The target was an aspartyl/asparaginyl beta-hydroxylase domain-containing protein from Bacteroidota, possibly just one domain of it. The site was a helical stretch near its C-terminus, together with the loop leading into it.

Target sequence: MIKYLQLPFHFDASLMQQEIRLLEKTNWQLHYQVKHYEGEWSALPLRSTSGKADDIIISPVDGAAYHDTELLQQCPYLKEILSFFHCPLLAVRLLKLNAGAVIKEHRDAELYFEKGEIRIHIPVKTNDRVEFYLDNERILLKEGECWYMNFNLPHRISNNSKEERIHLVIDAMANDWVKELFAQPGLVKKEIADPQMDAATQQQVIAQLRSLNTETASRLADEMEKGLKFEV

Starting binder, a 73-residue minibinder: MSQEQKYRILGLLKQLLRDMEEAARRRGETPKDREKSRQVRRLIERLQRAIDAEDPFVNPFNVIAEVVRVIFQ

In silico complex, binder last:
Amino acid sequence: MIKYLQLPFHFDASLMQQEIRLLEKTNWQLHYQVKHYEGEWSALPLRSTSGKADDIIISPVDGAAYHDTELLQQCPYLKEILSFFHCPLLAVRLLKLNAGAVIKEHRDAELYFEKGEIRIHIPVKTNDRVEFYLDNERILLKEGECWYMNFNLPHRISNNSKEERIHLVIDAMANDWVKELFAQPGLVKKEIADPQMDAATQQQVIAQLRSLNTETASRLADEMEKGLKFEV
Amino acid sequence: MSQEQKYRILGLLKQLLRDMEEAARRRGETPKDREKSRQVRRLIERLQRAIDAEDPFVNPFNVIAEVVRVIFQ
Repeated sequence: MIKYLQLPFHFDASLMQQEIRLLEKTNWQLHYQVKHYEGEWSALPLRSTSGKADDIIISPVDGAAYHDTELLQQCPYLKEILSFFHCPLLAVRLLKLNAGAVIKEHRDAELYFEKGEIRIHIPVKTNDRVEFYLDNERILLKEGECWYMNFNLPHRISNNSKEERIHLVIDAMANDWVKELFAQPGLVKKEIADPQMDAATQQQVIAQLRSLNTETASRLADEMEKGLKFEV
Repeated sequence: MSQEQKYRILGLLKQLLRDMEEAARRRGETPKDREKSRQVRRLIERLQRAIDAEDPFVNPFNVIAEVVRVIFQ
């Protein structure tokens, strides 16, 4: 499976920053007002299920419709960037991590290419004191780059700088266009082994195999059960 | 996982498909039965190619889980 992939797009960070700066500070700045040492994590919705400028909630419902917000309409360059993606777009957000803020290590379940949903990061404003780790590997993200990352893996972010960090974050369905894009040769890509199935899911599969009451299914269950026992 | 274990699992999955097809024929094979067998066959063929290519990222346990999902749909 793909751990991370740099896509063959590069966007103008200065144009992105100009558009974001022109958004009304009183409206979208509601998410940046507090300078705390543990920091502030804030979002500004460009696409949401309601289409409202204050709706940062990502729907857990499969097949939920997403709509452009009025904030995206004020950002013609960001809208042009989204037009490069020939796939169904879901939530699209600006995510801001204030100076000194930390996002602690966590996982976003089911959010990876092989499961059919992707999250794309386009750094709008960042610097080399922002540390991003994906499965204990530091990834250096530069302004204007375009990255796919498997956020089902453990990840954490520390903004060790005196400036805010802003990413354009695009959630999308992995259609055939995405599959072709990700298959291009010569991209900066890292692949890893498919993740180990969690023990509960593996036991459910073993139980289902045994319920077939055949020698073949029982032998398959035995092979899987051997895999459970050797976590040294 | 060793290559030997990968080929053993592949062989068991092929046998499971034969057992599925045999059982379906005995009770009167339906279009749904044929579709399930087609899906299982595609999963097995993909696994075969990955093992033959010595793909270090293939995990046969994930293929077993997908086959079970097809059987129980």

All structures and outcomes here were computed rather than measured, so any predicted effect on binding may be mistaken.

At the start, the binder's first helix lay along target Thr216, Arg219, Leu220 and Glu223. Its third helix covered a largely nonpolar strip including target Val205, Leu209, Leu212 and Met224, while binder Phe57 met the target loop around Asp194. Each mutant was built on and compared with the reference, the best design so far.

## Mutant 1: positions 13 and 72

Replacing binder Leu13 with Ile and Phe72 with Tyr left the ranking about the same. Ile13 touched target Leu220, as leucine had. Tyr72 stayed against target Gln208 and Leu212 and added a hydrogen bond to the Gln208 backbone, without a net benefit. The starting design remained the reference.

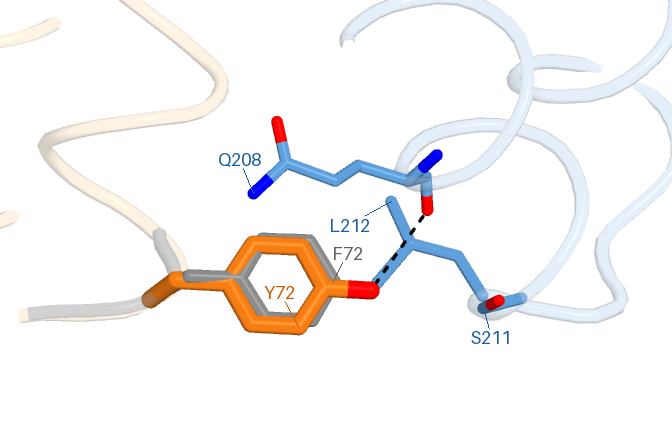
Binder Phe72 to Tyr beside target Gln208, Ser211 and Leu212, with the old side chain gray, the new one orange and the target blue. Each close-up shows one of several predicted models, with close polar atoms joined by dashes; the description keeps to bonds found in a majority of the models.

## Mutant 2: positions 9 and 12

Binder Ile9 to Glu with Leu12 to Tyr ranked worse and was dropped. Glu9 put a negative charge beside target Glu223, a likely source of repulsion. Tyr12 kept leucine's contacts with target Arg219 and Leu220 and also reached Glu223, but the binder shifted and its Gln5 lost a hydrogen bond to Glu223.

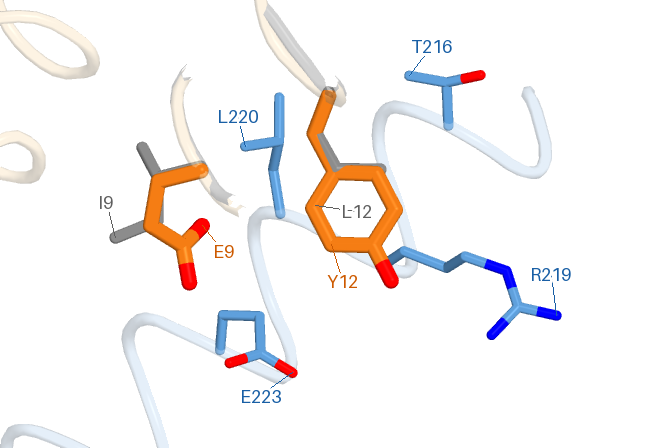
Binder Ile9 to Glu and Leu12 to Tyr near target Arg219, Leu220 and Glu223.

## Mutant 3: positions 19 and 46

The calculation favored binder Asp19 to Glu with Arg46 to Tyr, and this became the reference. The longer Glu19 preserved the hydrogen bond to target Thr216. On the second helix, Arg46 had made no lasting contact, whereas Tyr46 rested against target Glu114. That added surface may explain the gain, although neither replacement was tested alone.

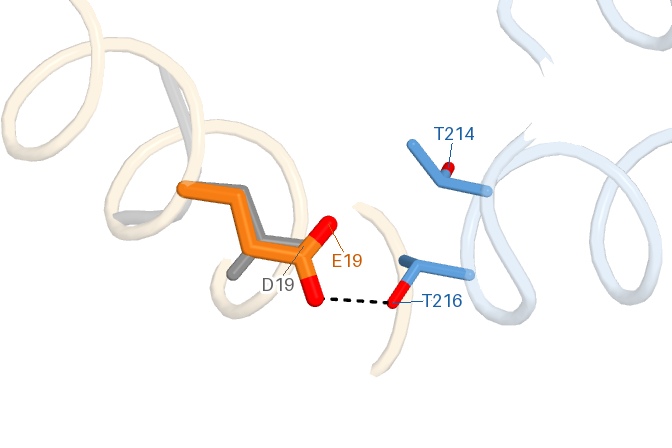
Binder Asp19 to Glu beside target Thr214 and Thr216.

## Mutant 4: positions 35 and 72

Binder Glu35 to Arg and Phe72 to His together ranked better, and both were carried forward. Glu35 had had no steady partner, but Arg35 formed salt bridges with target Asp62 and Glu117, and nearby binder Pro31 and Lys32 gained contacts. His72 only grazed the target Gln208 and Leu212 that phenylalanine had covered, so matching the acidic patch seemed the likelier benefit.

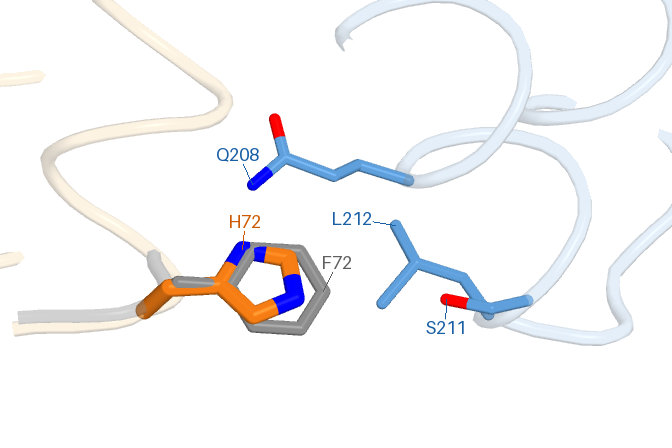
Binder Phe72 to His near target Gln208, Ser211 and Leu212.

## Mutant 5: positions 38 and 42

Binder Arg38 to Ala with Arg42 to Glu ranked far worse, leaving the reference unchanged. Arg38 had paired with target Glu117 and leaned on Met173, while Arg42 had hydrogen-bonded to the backbone of target Phe113 and Ala174. Neither new side chain held a contact, and the binder moved, suggesting that the second helix had lost support.

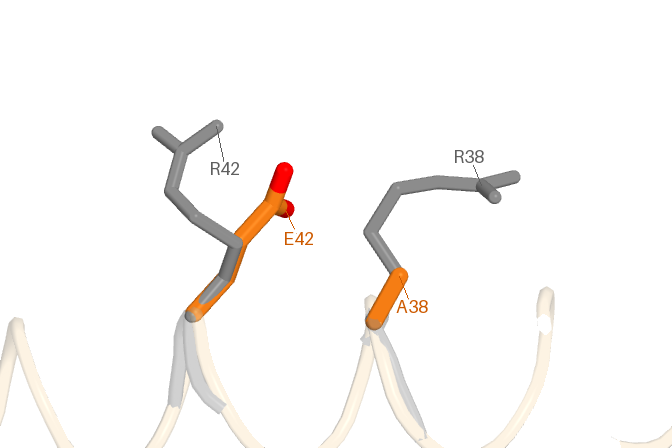
Binder Arg38 to Ala and Arg42 to Glu, with no target residue close enough to draw.

## Mutant 6: positions 8 and 43

Changing binder Arg8 and Leu43 both to Ile was strongly disfavored by the calculation, so neither was kept. Uncharged Ile8 could not reproduce the salt bridge to target Glu223, and binder Gln5 lost its hydrogen bonds there as the pose shifted. Ile43 lacked leucine's contact with target Lys115, perhaps because it branches closer to the backbone.

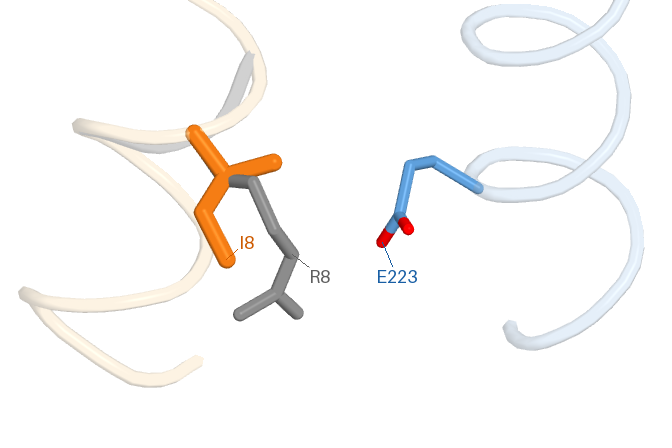
Binder Arg8 to Ile beside target Glu223.

## Mutant 7: positions 46 and 57

The mutant combining binder Tyr46 to Arg and Phe57 to Tyr ranked worse and was set aside. In the reference, Tyr46 had touched target Glu114 and hydrogen-bonded to Asp194; arginine met only target Lys115. Tyr57 lay against target Glu191, giving up phenylalanine's Ala193 contact and backbone hydrogen bond to Asp194. Both links to Asp194 were thus gone, a plausible cost.

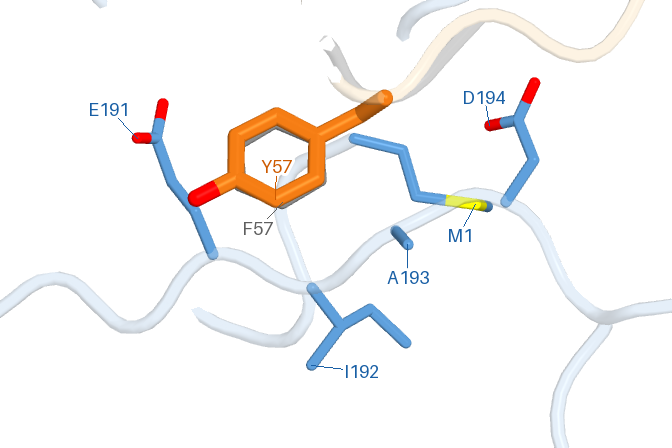
Binder Phe57 to Tyr near target Glu191, Ile192, Ala193 and Asp194.

## Mutant 8: positions 1, 35 and 62

Binder Met1 to Gln, Arg35 to Ile and Asn62 to Phe were disfavored as a set and discarded. Position 1 stayed off the interface. Phe62 extended asparagine's contact with target Pro195 to Gln196 and Met197, but Ile35 gave up the salt bridges to target Asp62 and Glu117. In the shifted pose, the extra packing apparently did not compensate.

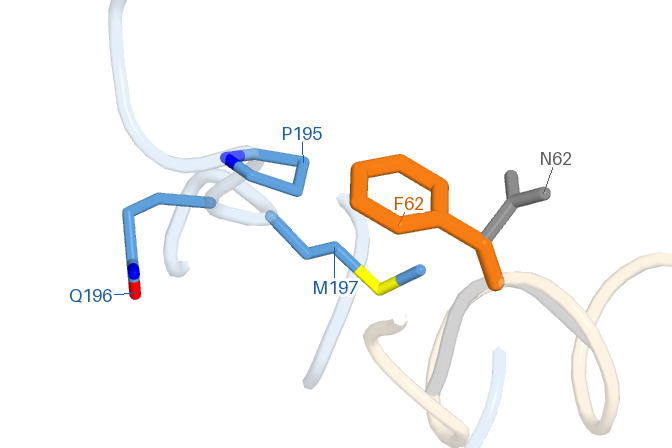
Binder Asn62 to Phe beside target Pro195, Gln196 and Met197.

## Mutant 9: positions 9, 12 and 66

With binder Ile9 to Phe, Leu12 to Met and Glu66 to Arg, the design ranked far worse, and the reference stood. Phe9 and Met12 retained the old contacts, although binder Gln5 lost its bonds to target Glu223. Glu66 had hydrogen-bonded to target Tyr112 and paired with Lys115. Arg66 did neither, as might be expected of a positive charge facing a lysine.

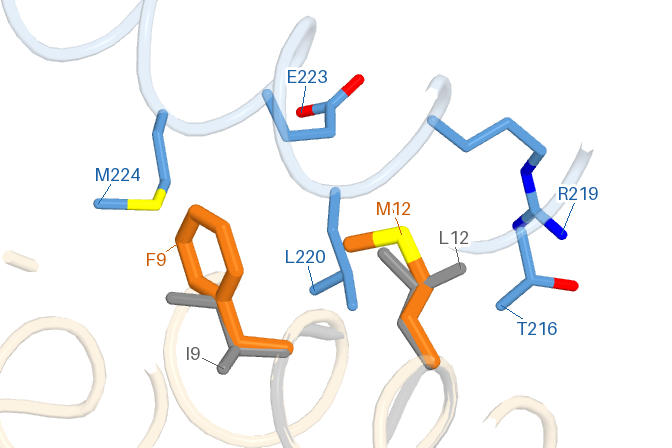
Binder Ile9 to Phe and Leu12 to Met near target Arg219, Leu220, Glu223 and Met224.

## Mutant 10: positions 57, 66 and 69

Binder Phe57 to Tyr, Glu66 to Ala and Arg69 to Ala ranked far worse and went no further. The short, neutral alanines gave up Glu66's bonds to target Tyr112 and Lys115 and Arg69's salt bridge to target Glu110. Tyr57 merely brushed the target loop, without the backbone bond to Asp194. Any of these losses could have contributed.

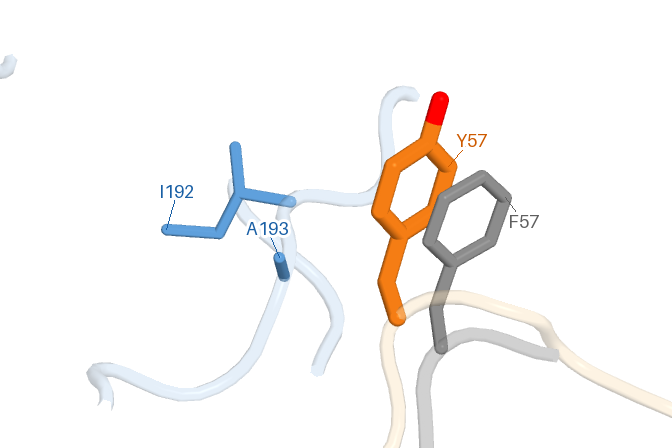
Binder Phe57 to Tyr near target Ile192 and Ala193.

## Mutant 11: positions 9 and 62

The calculation strongly disfavored binder Ile9 to Asn with Asn62 to Tyr, and the pair was dropped. Asn9 still touched target Glu223, but binder Gln5 no longer bonded to it. Tyr62 left target Pro195 for Gln196 and Met197, hydrogen-bonding to the Gln196 backbone. The binder shifted, possibly to accommodate the larger ring.

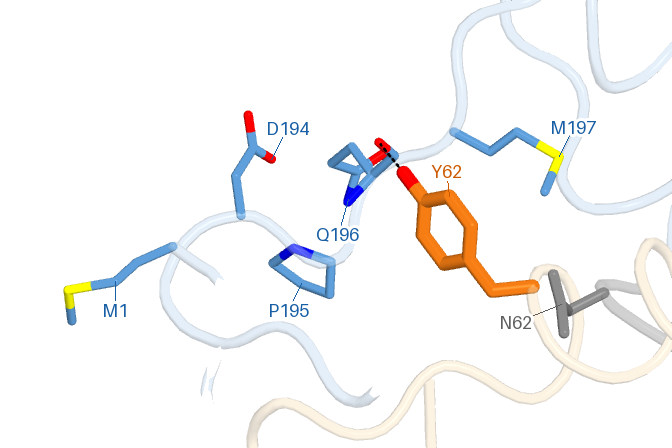
Binder Asn62 to Tyr beside target Pro195, Gln196 and Met197.

## Mutant 12: positions 4 and 35

Binder Glu4 to Val plus Arg35 to Phe ranked far worse and was not retained. Neither residue at position 4 engaged the target. Phe35, like isoleucine earlier, could not supply a charge for target Asp62 and Glu117. This probably outweighed a new salt bridge from binder Arg42 to target Glu110 in the altered pose.

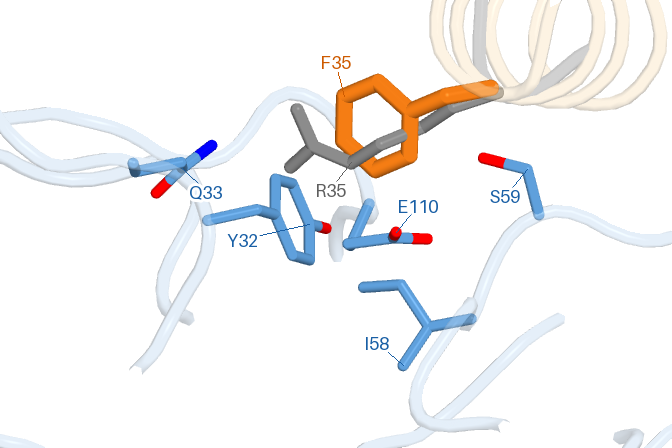
Binder Arg35 to Phe near target Tyr32, Gln33, Ile58, Ser59 and Glu110.

## Mutant 13: positions 45 and 73

Replacing binder Glu45 with Gln and Gln73 with Asn gave a mutant that ranked worse, so the reference stayed. Glutamine resembles glutamate in shape but lacks its charge, and the salt bridge to target Lys179 disappeared as the pose moved. Gln73 had only skimmed target Asp62 and Lys115, so losing that contact probably mattered less.

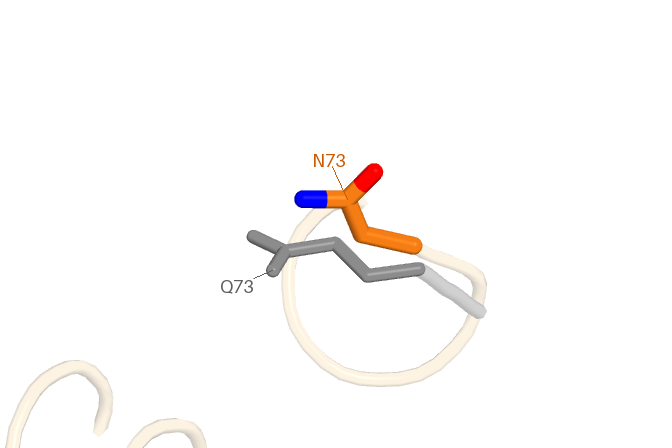
Binder Gln73 to Asn, with no target residue near enough to show.

## Mutant 14: positions 38, 46 and 71

Binder Arg38 to Lys, Tyr46 to His and Ile71 to Asn ranked far worse and were discarded. Lys38 kept the charge but not the contacts with target Glu117 and Met173. The smaller His46 lost target Glu114 and Asp194, and polar Asn71 hardly met target Leu212, which isoleucine had covered. The binder shifted, and no single cause could be separated.

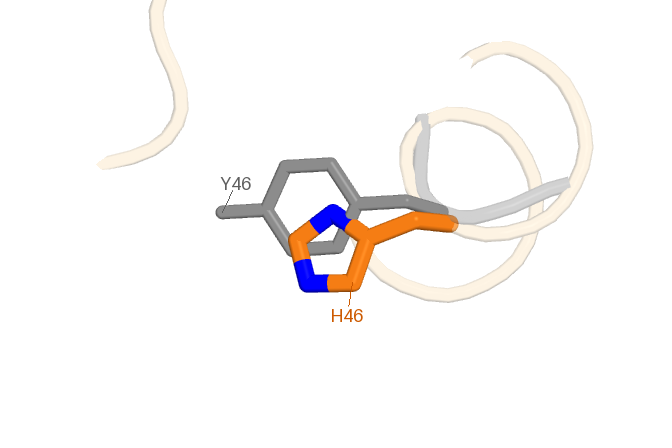
Binder Tyr46 to His, with no target residue within drawing range.

## Mutant 15: positions 38 and 42

Pairing binder Arg38 to Lys with Arg42 to Leu was strongly disfavored, and neither was adopted. Lysine again missed target Glu117 and Met173, suggesting that arginine's reach or flat head mattered beyond its charge. Leu42 could not make arginine's hydrogen bonds to the target backbone and sat only loosely near target Lys115 and Ala174.

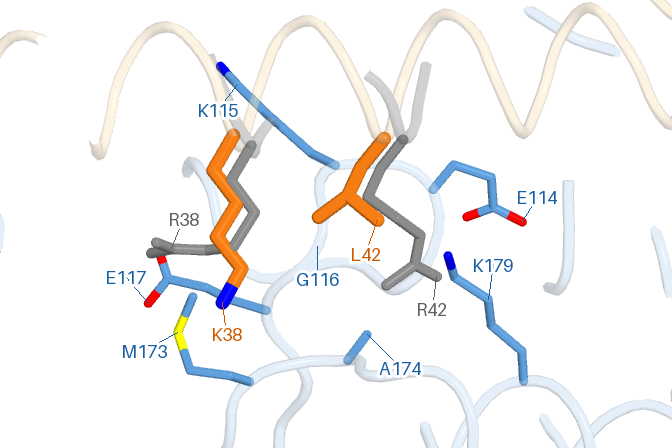
Binder Arg38 to Lys and Arg42 to Leu near target Lys115, Glu117, Met173, Ala174 and Lys179.

## Mutant 16: positions 19 and 62

Binder Glu19 to Thr with Asn62 to Phe ranked far worse, and the reference held. The short threonine lost the hydrogen bond to target Thr216 that both aspartate and glutamate had made. Phe62 again spread from target Pro195 to Met197, and again the binder moved. Additional contacts had not guaranteed a better ranking.

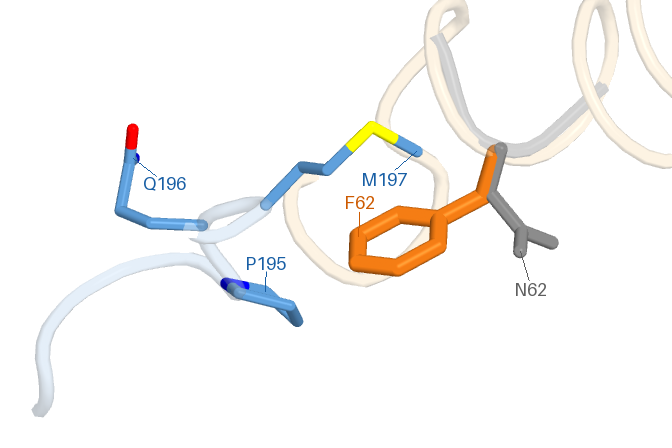
Binder Asn62 to Phe against target Pro195, Gln196 and Met197.

## Mutant 17: positions 42, 57 and 61

Binder Arg42 to Ala, Phe57 to Tyr and Phe61 to Glu ranked better, making this mutant the reference. Ala42 gave up arginine's hydrogen bonds but still touched target Lys115 and removed a positive charge near target Lys179. Binder Leu43 gained a backbone bond to target Glu114, perhaps through a closer approach, although binder Arg38 lost its salt bridge.

This time Tyr57 preserved the contacts with target Ala193 and Asp194. Glu61 traded phenylalanine's packing against target Glu223 and Gly227 for a hydrogen bond to Gln202, while still touching Met224. The credit could not be assigned to one replacement.

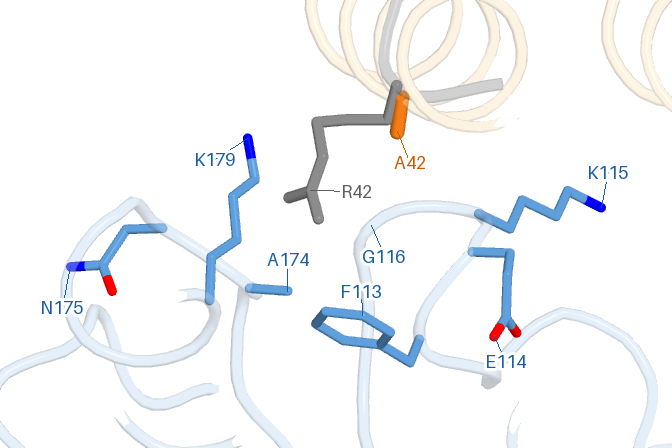
Binder Arg42 to Ala near target Glu114, Lys115, Ala174 and Lys179.

## Mutant 18: positions 12 and 46

Turning binder Leu12 and Tyr46 both into Asp ranked far worse, and the mutant was dropped. Asp12 gained a salt bridge to target Arg219 but placed a charge against nonpolar Leu220. Asp46 lost tyrosine's contacts with target Glu114 and Asp194, whose negative charges may have repelled it, and the pose shifted.

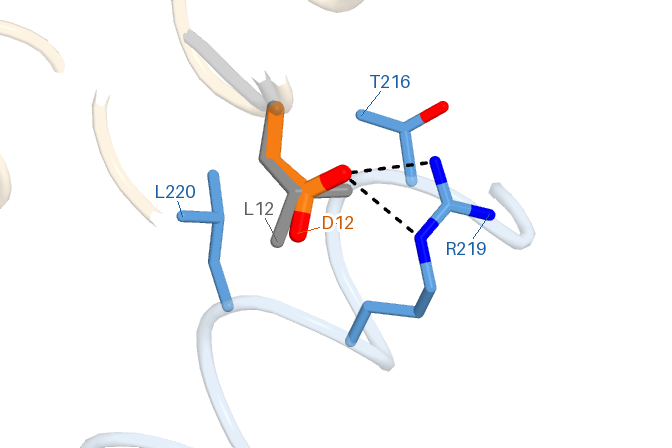
Binder Leu12 to Asp beside target Thr216, Arg219 and Leu220.

## The resulting design

Mutant 17 was the best overall, ranking far better than the start with a confidently predicted interface. It carried binder Glu19, Arg35, Ala42, Tyr46, Tyr57, Glu61 and His72.

Final sequence: MSQEQKYRILGLLKQLLREMEEAARRRGETPKDRRKSRQVRALIEYLQRAIDAEDPYVNPENVIAEVVRVIHQ

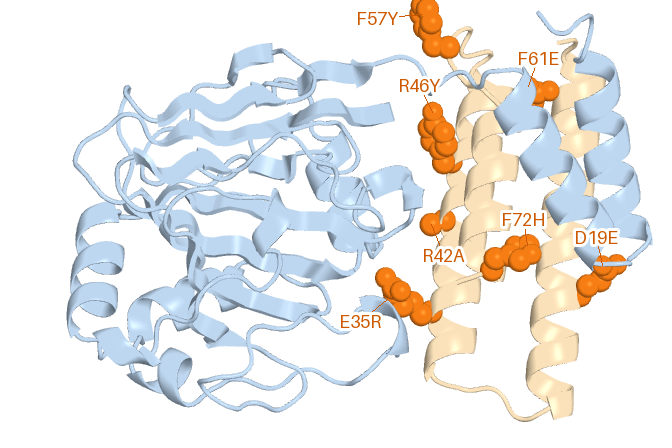
The final complex, with the target pale blue, the binder pale orange and side chains that differ from the start as orange spheres.

## What the target wanted

Because replacements came in groups, these preferences are inferences. Along the target's C-terminal helices, the predictions favored nonpolar binder residues at 12, 13, 64, 68 and 71, covering target Leu209, Leu212 and Leu220. Polar partners bordered them: binder Gln5 and Arg8 for target Glu223, Glu19 for target Thr216 and Glu61 for target Gln202.

Elsewhere they favored matched charges, with binder Arg35 facing target Glu117, Glu45 facing target Lys179 and Glu66 facing target Lys115. Binder Arg38 suited target Met173, Tyr46 suited target Glu114 and Asp194, and a small residue at 42 was accepted. Either Phe or Tyr served at binder position 57 when its backbone bond to target Asp194 survived.

The predictions argued against mutants that removed the charge at binder positions 8, 35, 45 or 66, replaced Arg38 or Tyr46, put acids at 9, 12 or 46, or placed a large ring at 62.